# Side-chain edits in a minibinder against a Microcoleus WD40 repeat protein

The target is a WD40 repeat domain-containing protein from an unclassified Microcoleus.

Target sequence: MRVWLLARSHKLSRFSSSDGTIKLWNLRSRECSQTIKGYANCLAFSRDGQTLAAGGWDRNIQLRQLSNPDSSITLAGHFNSINAIVFSPDGRTVVSASADGNLKFWNARTGEQIHTLGGHRAAVTCLTFSRDGETVITGSLDKTIKFWGIN

Starting minibinder: QSWDEYTLNLDVLGPGEAWDPAVEALLRALAEEVKRIIYAAFEDDDDDDDDLDEDERLAKALRLAVEALRDLAGDFPLGETYEVRVRIRRR

Co-folded model of the target and the binder:
Amino acid sequence: MRVWLLARSHKLSRFSSSDGTIKLWNLRSRECSQTIKGYANCLAFSRDGQTLAAGGWDRNIQLRQLSNPDSSITLAGHFNSINAIVFSPDGRTVVSASADGNLKFWNARTGEQIHTLGGHRAAVTCLTFSRDGETVITGSLDKTIKFWGIN
Amino acid sequence: QSWDEYTLNLDVLGPGEAWDPAVEALLRALAEEVKRIIYAAFEDDDDDDDDLDEDERLAKALRLAVEALRDLAGDFPLGETYEVRVRIRRR
Repeated sequence: MRVWLLARSHKLSRFSSSDGTIKLWNLRSRECSQTIKGYANCLAFSRDGQTLAAGGWDRNIQLRQLSNPDSSITLAGHFNSINAIVFSPDGRTVVSASADGNLKFWNARTGEQIHTLGGHRAAVTCLTFSRDGETVITGSLDKTIKFWGIN
Repeated sequence: QSWDEYTLNLDVLGPGEAWDPAVEALLRALAEEVKRIIYAAFEDDDDDDDDLDEDERLAKALRLAVEALRDLAGDFPLGETYEVRVRIRRR
């Protein structure tokens, strides 16, 4: 059983994907705080800990408010598996990286696709925002790291 | 070709042939710092790495490098896309 660990200063969470569920753990209390049906290759929490984005090999991202996790918004548009997801520091934008070589930007509240960045020639495997939110940094199997200025 | 041992080299490529030498020098210094961090991470006892293929090893190295760069990227007045090529080579 594969276990992923996510921790924040005021919320601690992790998940397990081997049994077709995503389990969120409060690491301070050592209790499973929520169980969500589905598989995910990657997870991201918004900085305030209120929103979860989960993506996987079905090429979609599920965006959930943790206060109402039965309701989700599906972010569709990638042509291959989702390898990484990140929220902007202000929590207003979700960025996704896919094996299709693209990045996609999504409105975190509405799920609306904002923008697509191409330029990698192979799977994009990792992704982050700079702490000020003005740069996205990506790594790809095309053996490059790219710095994307967000304007 | 099989990569049994790894060295990590970062090549910095700007948006063309002529770009600010100060930006290039900064990116080269950052590439050396990222290389040091990645080598240190691979020197840790990581028992599950023996099964990774070349793409999986590259993806892991890229993730570590990108995470290290997150804190530093806000210091760049880039305004453009920059490319850092990562090469993993057998020693």

All structures and outcomes below are computed predictions, and no binding has been measured.

## Step 1: A65S, V66Y, G74Y and L78Y

With A65S, V66Y, G74Y and L78Y, predicted affinity falls sharply, and the starting design remains the current lead. Binder Val66, in helix 3, lies against target Cys126, Leu127, Thr128, Ile137 and Ile145, whereas the other replaced residues only graze the target. Tyrosine may overfill that site, but the variant cannot be placed reliably and no edit is isolated.

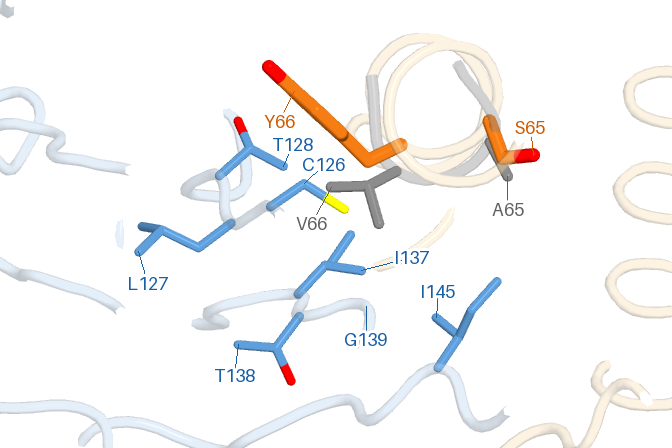
V66Y and A65S near target Cys126, Ile137 and Ile145, with old side chains gray, new ones orange and target residues blue. The close-ups each come from a single predicted structure, whose polar contacts are dashed; the text counts only contacts that most of the models share.

## Step 2: L62M and V66I

L62M and V66I leave predicted binding essentially unchanged and are not kept. Binder Ile66 retains valine's partners. Met62, also in helix 3, keeps target Gly139 and Ile145 while trading Ser140 for Lys143 and Thr144. Both sites appear to tolerate a modest change of hydrophobic shape.

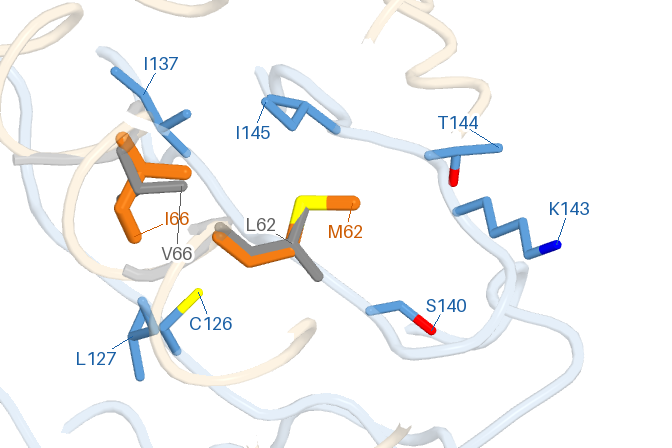
V66I and L62M beside target Cys126, Ile137, Lys143 and Ile145.

## Step 3: D55R, L62F, V66M and L69E

The combination D55R, L62F, V66M and L69E scores far below the current lead and is discarded. It alters much of the contact face of helix 3, including binder Asp55 against target Leu141 and binder Leu69 against target Ile145 and Phe147. Burying glutamate against hydrophobic residues is plausibly costly, although no dependable pose emerges to confirm this.

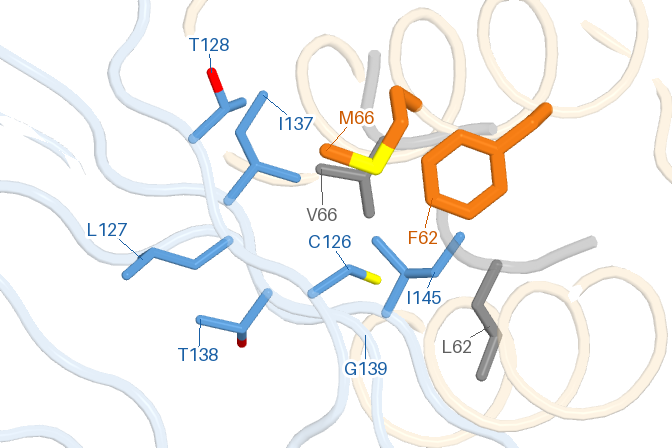
L62F and V66M overlaid on the earlier pose, near target Cys126, Ile137 and Ile145.

## Step 4: P15V and L78P

P15V and L78P bring no appreciable predicted change and are set aside. Both lie in binder loops: position 15 makes no lasting target contact, and Pro78 gives up leucine's marginal touch on target Phe147. New contacts elsewhere, including binder Val34 with target Ile145, yield no net benefit.

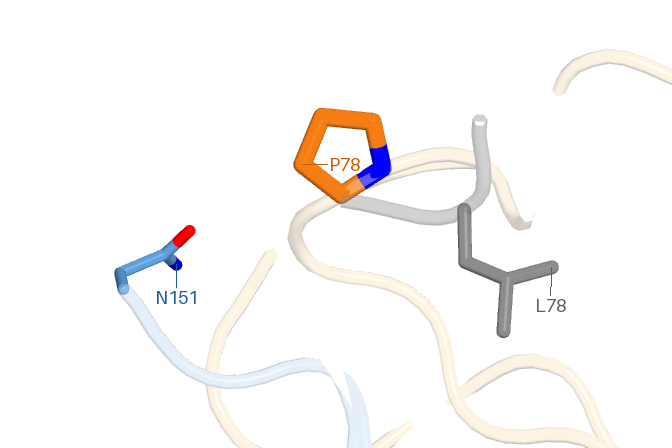
L78P near target Asn151, with the old binder overlaid on the new pose.

## Step 5: E33R

E33R scores level with the current lead and is not adopted. Neither side chain at this helix 1 position engages the target, which probably explains the indifference to charge reversal.

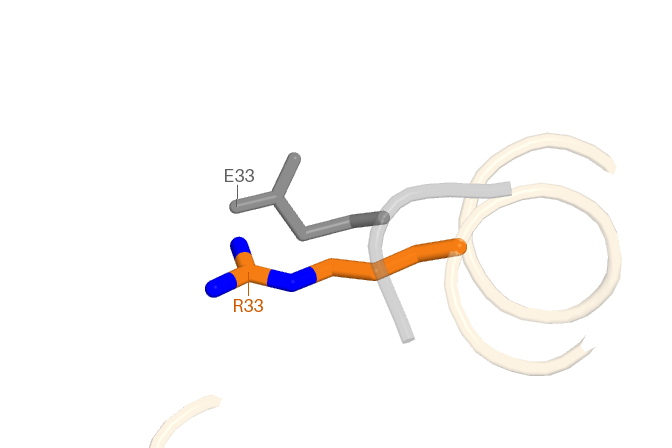
E33R, with no target residue near enough to draw.

## Step 6: D55I, L78M and R85T

D55I, L78M and R85T produce a large predicted loss and are dropped. Beforehand, binder Asp55 rests on target Leu141, Leu78 brushes target Phe147, and Arg85 in strand 2 brushes target Lys143 and Thr144. The variant has no reliable pose, and these modest contacts do not explain so large an effect.

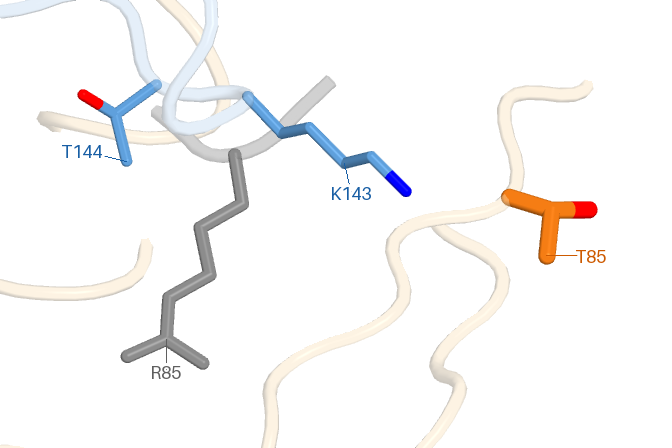
R85T overlaid on the earlier pose, beside target Lys143 and Thr144.

## Step 7: S2G

After S2G, predicted binding is about the same, so serine stays. This position near the binder's amino terminus makes no persistent target contact in either form.

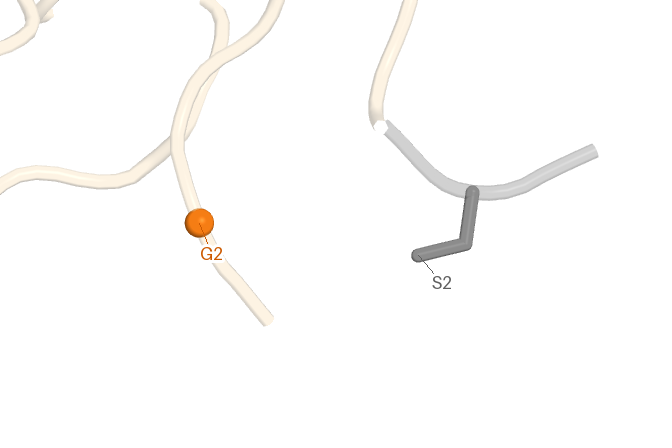
S2G, with the old binder overlaid on the new pose and no target residue nearby.

## Step 8: A73Q, Y82A and E83K

A73Q, Y82A and E83K together score on a par with the current lead and are not retained. Binder Tyr82 had a backbone hydrogen bond to target Phe147, Glu83 a salt bridge to target Lys146, and Ala73 only glancing contacts. None of the replacements engages the target steadily, so the contacts do not account for the neutral result.

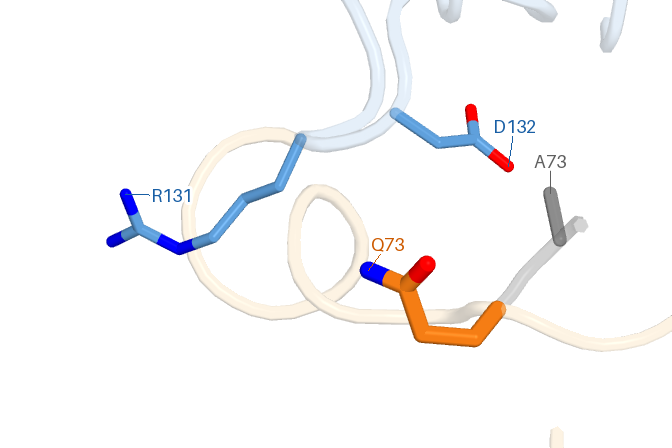
A73Q near target Arg131 and Asp132, with the old binder overlaid on the new pose.

## Step 9: L26K

With L26K, predicted affinity rises, and the variant becomes the current lead. Position 26 has no steady target contact before or after. However, its helix 1 neighbours now join the interface: binder Leu27 and Leu30 meet target Phe147, and binder Val34 meets target Ile145, while helix 3 sheds some contacts. Lysine may act indirectly, favoring an arrangement in which position 26 faces solvent and the hydrophobic neighbours face the target.

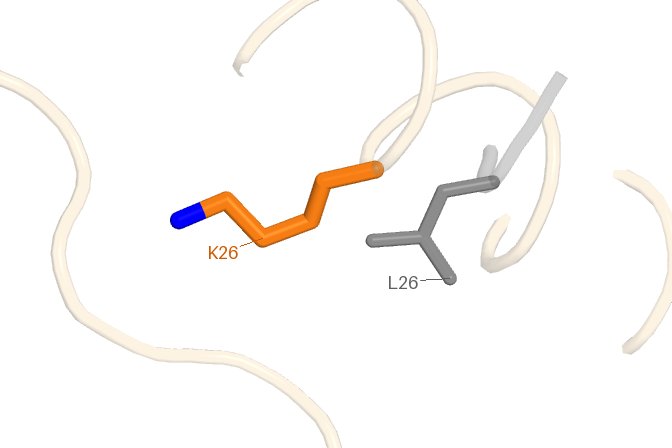
L26K, with no target residue within drawing range.

## Step 10: A59E and R85E

The pair A59E and R85E is inferior by the score and is not carried forward. Binder position 59 still touches target Thr125, and position 85 target Thr144, but neither glutamate gains a salt bridge. Binder Leu27 also leaves target Phe147. Added negative charge may be unhelpful on an already acidic binder, though the two edits cannot be separated.

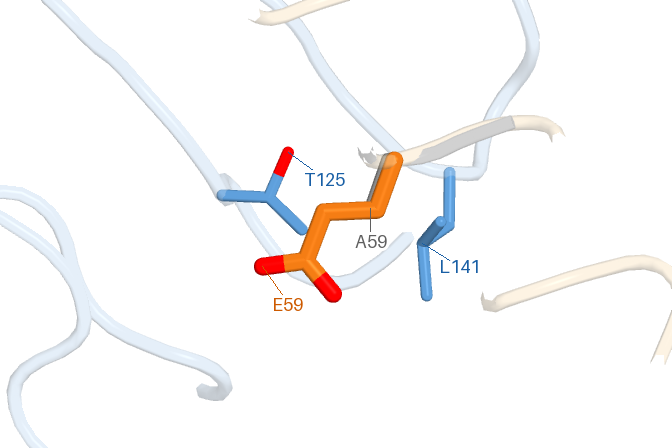
A59E beside target Thr125 and Leu141.

## Step 11: L62M and L78P

L62M and L78P give a predicted gain, and both enter the current lead. Binder Met62 keeps target Ile145 and exchanges Ser140 for Lys143 and Thr144, a reach suited to its flexible chain. Pro78 retains target Asn151 but loses Ile150, and nearby binder Phe76 gains a backbone hydrogen bond to target Thr135. Each edit appeared earlier in a neutral pair, so the benefit seems to depend on their combination or on the Lys26 background.

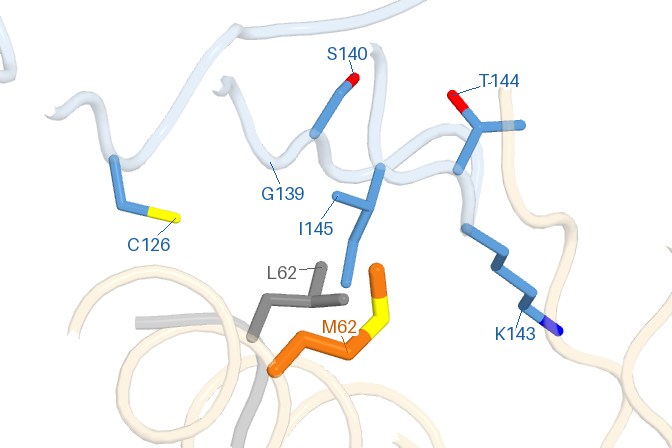
L62M among target Ser140, Lys143, Thr144 and Ile145.

## Step 12: R85N

R85N reduces predicted binding, so arginine stays. Binder Arg85 lies against target Thr144, whereas the shorter asparagine only skims it and Lys143. The bond from binder Phe76 to target Thr135 disappears, and binder Asp75 approaches the like-charged target Asp132. Arginine's length or charge may help position the strand, an inference consistent with the loss involving R85E.

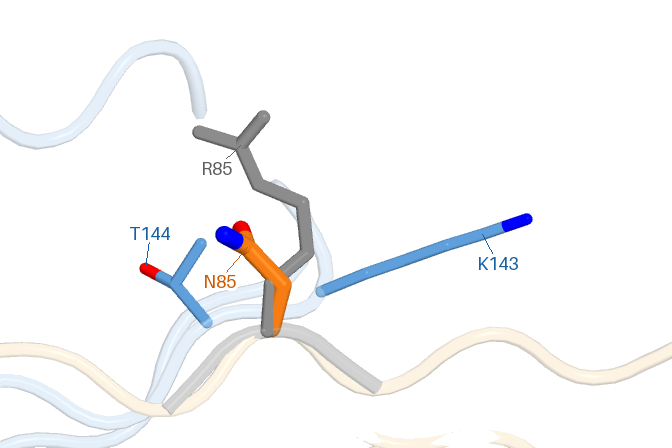
R85N next to target Lys143 and Thr144.

## Step 13: A41V, F42Y, V66I and L69V

The set A41V, F42Y, V66I and L69V is superior by the score and becomes the current lead. Binder positions 41 and 42 stay clear of the target. Ile66 adds target Leu127 to valine's partners, while the smaller Val69 keeps target Phe147 and releases Ile137. Binder Arg70 gains a hydrogen bond to the backbone of target Phe129, and Asp55 and Leu58 regain target Leu141. Redistributing bulk may seat helix 3 better, but no single edit can be credited.

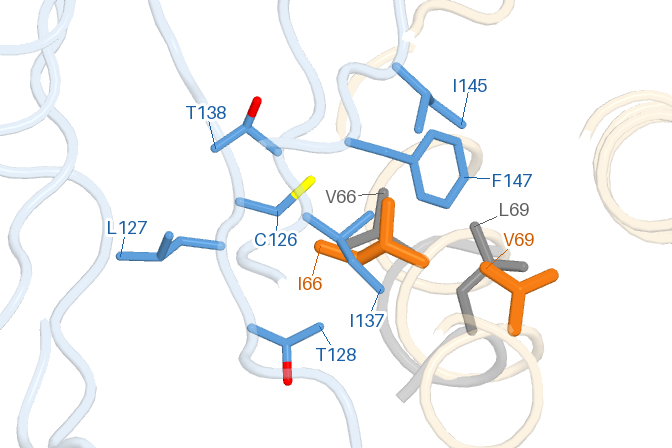
V66I and L69V against target Leu127, Ile137, Ile145 and Phe147.

## Step 14: L30E and L58E

Under L30E and L58E, predicted affinity falls steeply, and neither is kept. Binder Glu58 stays on target Leu141 and forms a salt bridge with target Lys143. Glu30, however, loses leucine's contact with target Phe147, and binder Leu27 loses it too. The new ion pair probably cannot repay the loss of hydrophobic cover on that aromatic ring.

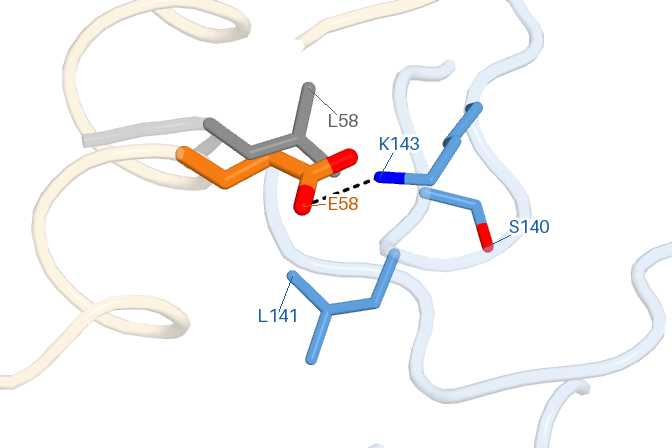
L58E near target Ser140, Leu141 and Lys143.

## Step 15: W3P, L30V and V34L

W3P, L30V and V34L improve predicted binding and pass into the current lead. Binder position 3 remains out of contact. Val30 still covers target Phe147, and the longer Leu34 still meets target Ile145. Binder Arg70 gains packing against target Thr128 and Ser130, although binder Val69 leaves target Phe147. Unlike glutamate, valine keeps position 30 hydrophobic, and the exchange of sizes may fit helix 1 better. The individual contributions are unresolved.

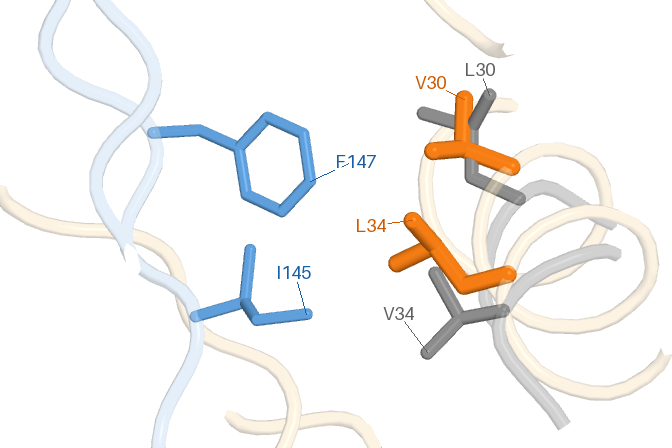
V34L and L30V facing target Ile145 and Phe147.

## Step 16: A59L, D71Y and A73D

A59L, D71Y and A73D score well below the current lead, a large loss, and are rejected. Binder Leu59 adds target Leu141 to alanine's contact with Thr125, but Tyr71 forfeits aspartate's salt bridge to target Arg131. Binder Asp73 loses alanine's packing on target Ile137 and Phe147 and its backbone bond to Thr135, and lies near the acidic target Asp132. Lost attraction and new repulsion probably both contribute.

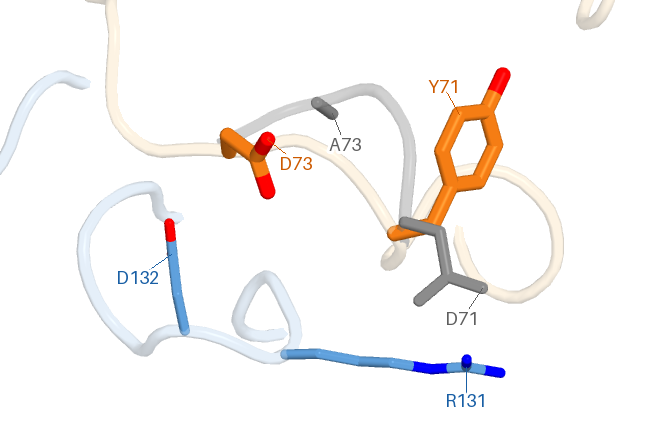
A73D and D71Y near target Arg131 and Asp132, with the old binder overlaid on the new pose.

## Step 17: L27A, V30I, A59R and V84F

With L27A, V30I, A59R and V84F, predicted binding is reduced, and the current lead stands. Binder Ala27 no longer reaches target Phe147, while Ile30 still does. Arg59 adds target Leu141, and Phe84 adds packing on target Ile145 and Phe147 while preserving its backbone bond. Binder Arg70 loses a hydrogen bond to target Thr128. The added bulk apparently fails to offset the lost contacts.

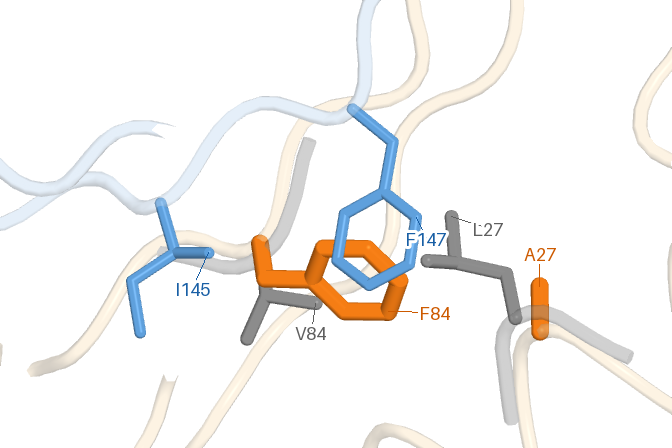
V84F and L27A around target Ile145 and Phe147.

## The final design

The best design is that of step 15, carrying W3P, L26K, L30V, V34L, A41V, F42Y, L62M, V66I, L69V and L78P. It scores far above the start, and its interface is predicted with confidence.

Final sequence: QSPDEYTLNLDVLGPGEAWDPAVEAKLRAVAEELKRIIYAVYEDDDDDDDDLDEDERLAKAMRLAIEAVRDLAGDFPPGETYEVRVRIRRR

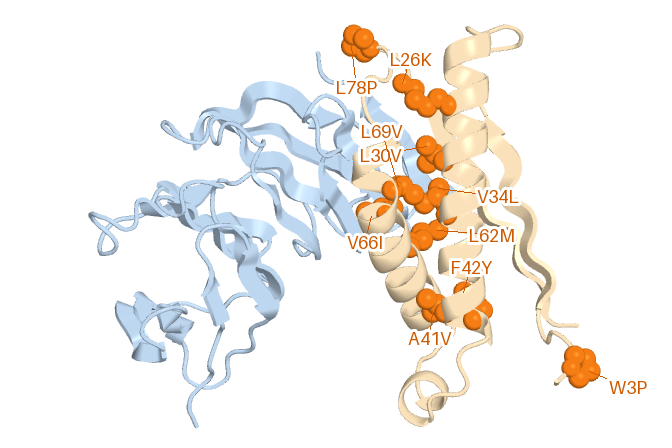
The final complex, with the target pale blue, the binder pale orange and the side chains that differ from the start as orange spheres.

## What the target wants from a binder

The predictions favor aliphatic side chains over the target's hydrophobic strands. From helix 1, binder Leu27 and Val30 cover target Phe147, and Leu34 covers Ile145. From helix 3, binder Met62 and Ile66 share target Ile145, with Ile66 also reaching Cys126, Leu127, Thr128 and Ile137, while binder Leu58 meets target Leu141. Lysine is preferred to leucine at binder position 26, outside the interface.

Polar contacts border this core. Binder Arg70 hydrogen-bonds to target Thr128 and the Phe129 backbone, and binder Asp71 pairs with target Arg131. A small Ala73 fits against target Ile137 and Phe147, its loop bonding to Thr135. Binder residues 82, 84 and 86 pair through the backbone with target Phe147, Ile145 and Lys143, and arginine is favored over asparagine at binder position 85.

The predictions argue against acidic residues facing target Phe147 or Asp132, aromatic bulk at binder positions 62 and 66, shortening binder Leu27, and enlarging binder Ala59. These cautions come from combined edits, so each is less certain than the preferences at positions 26 and 85.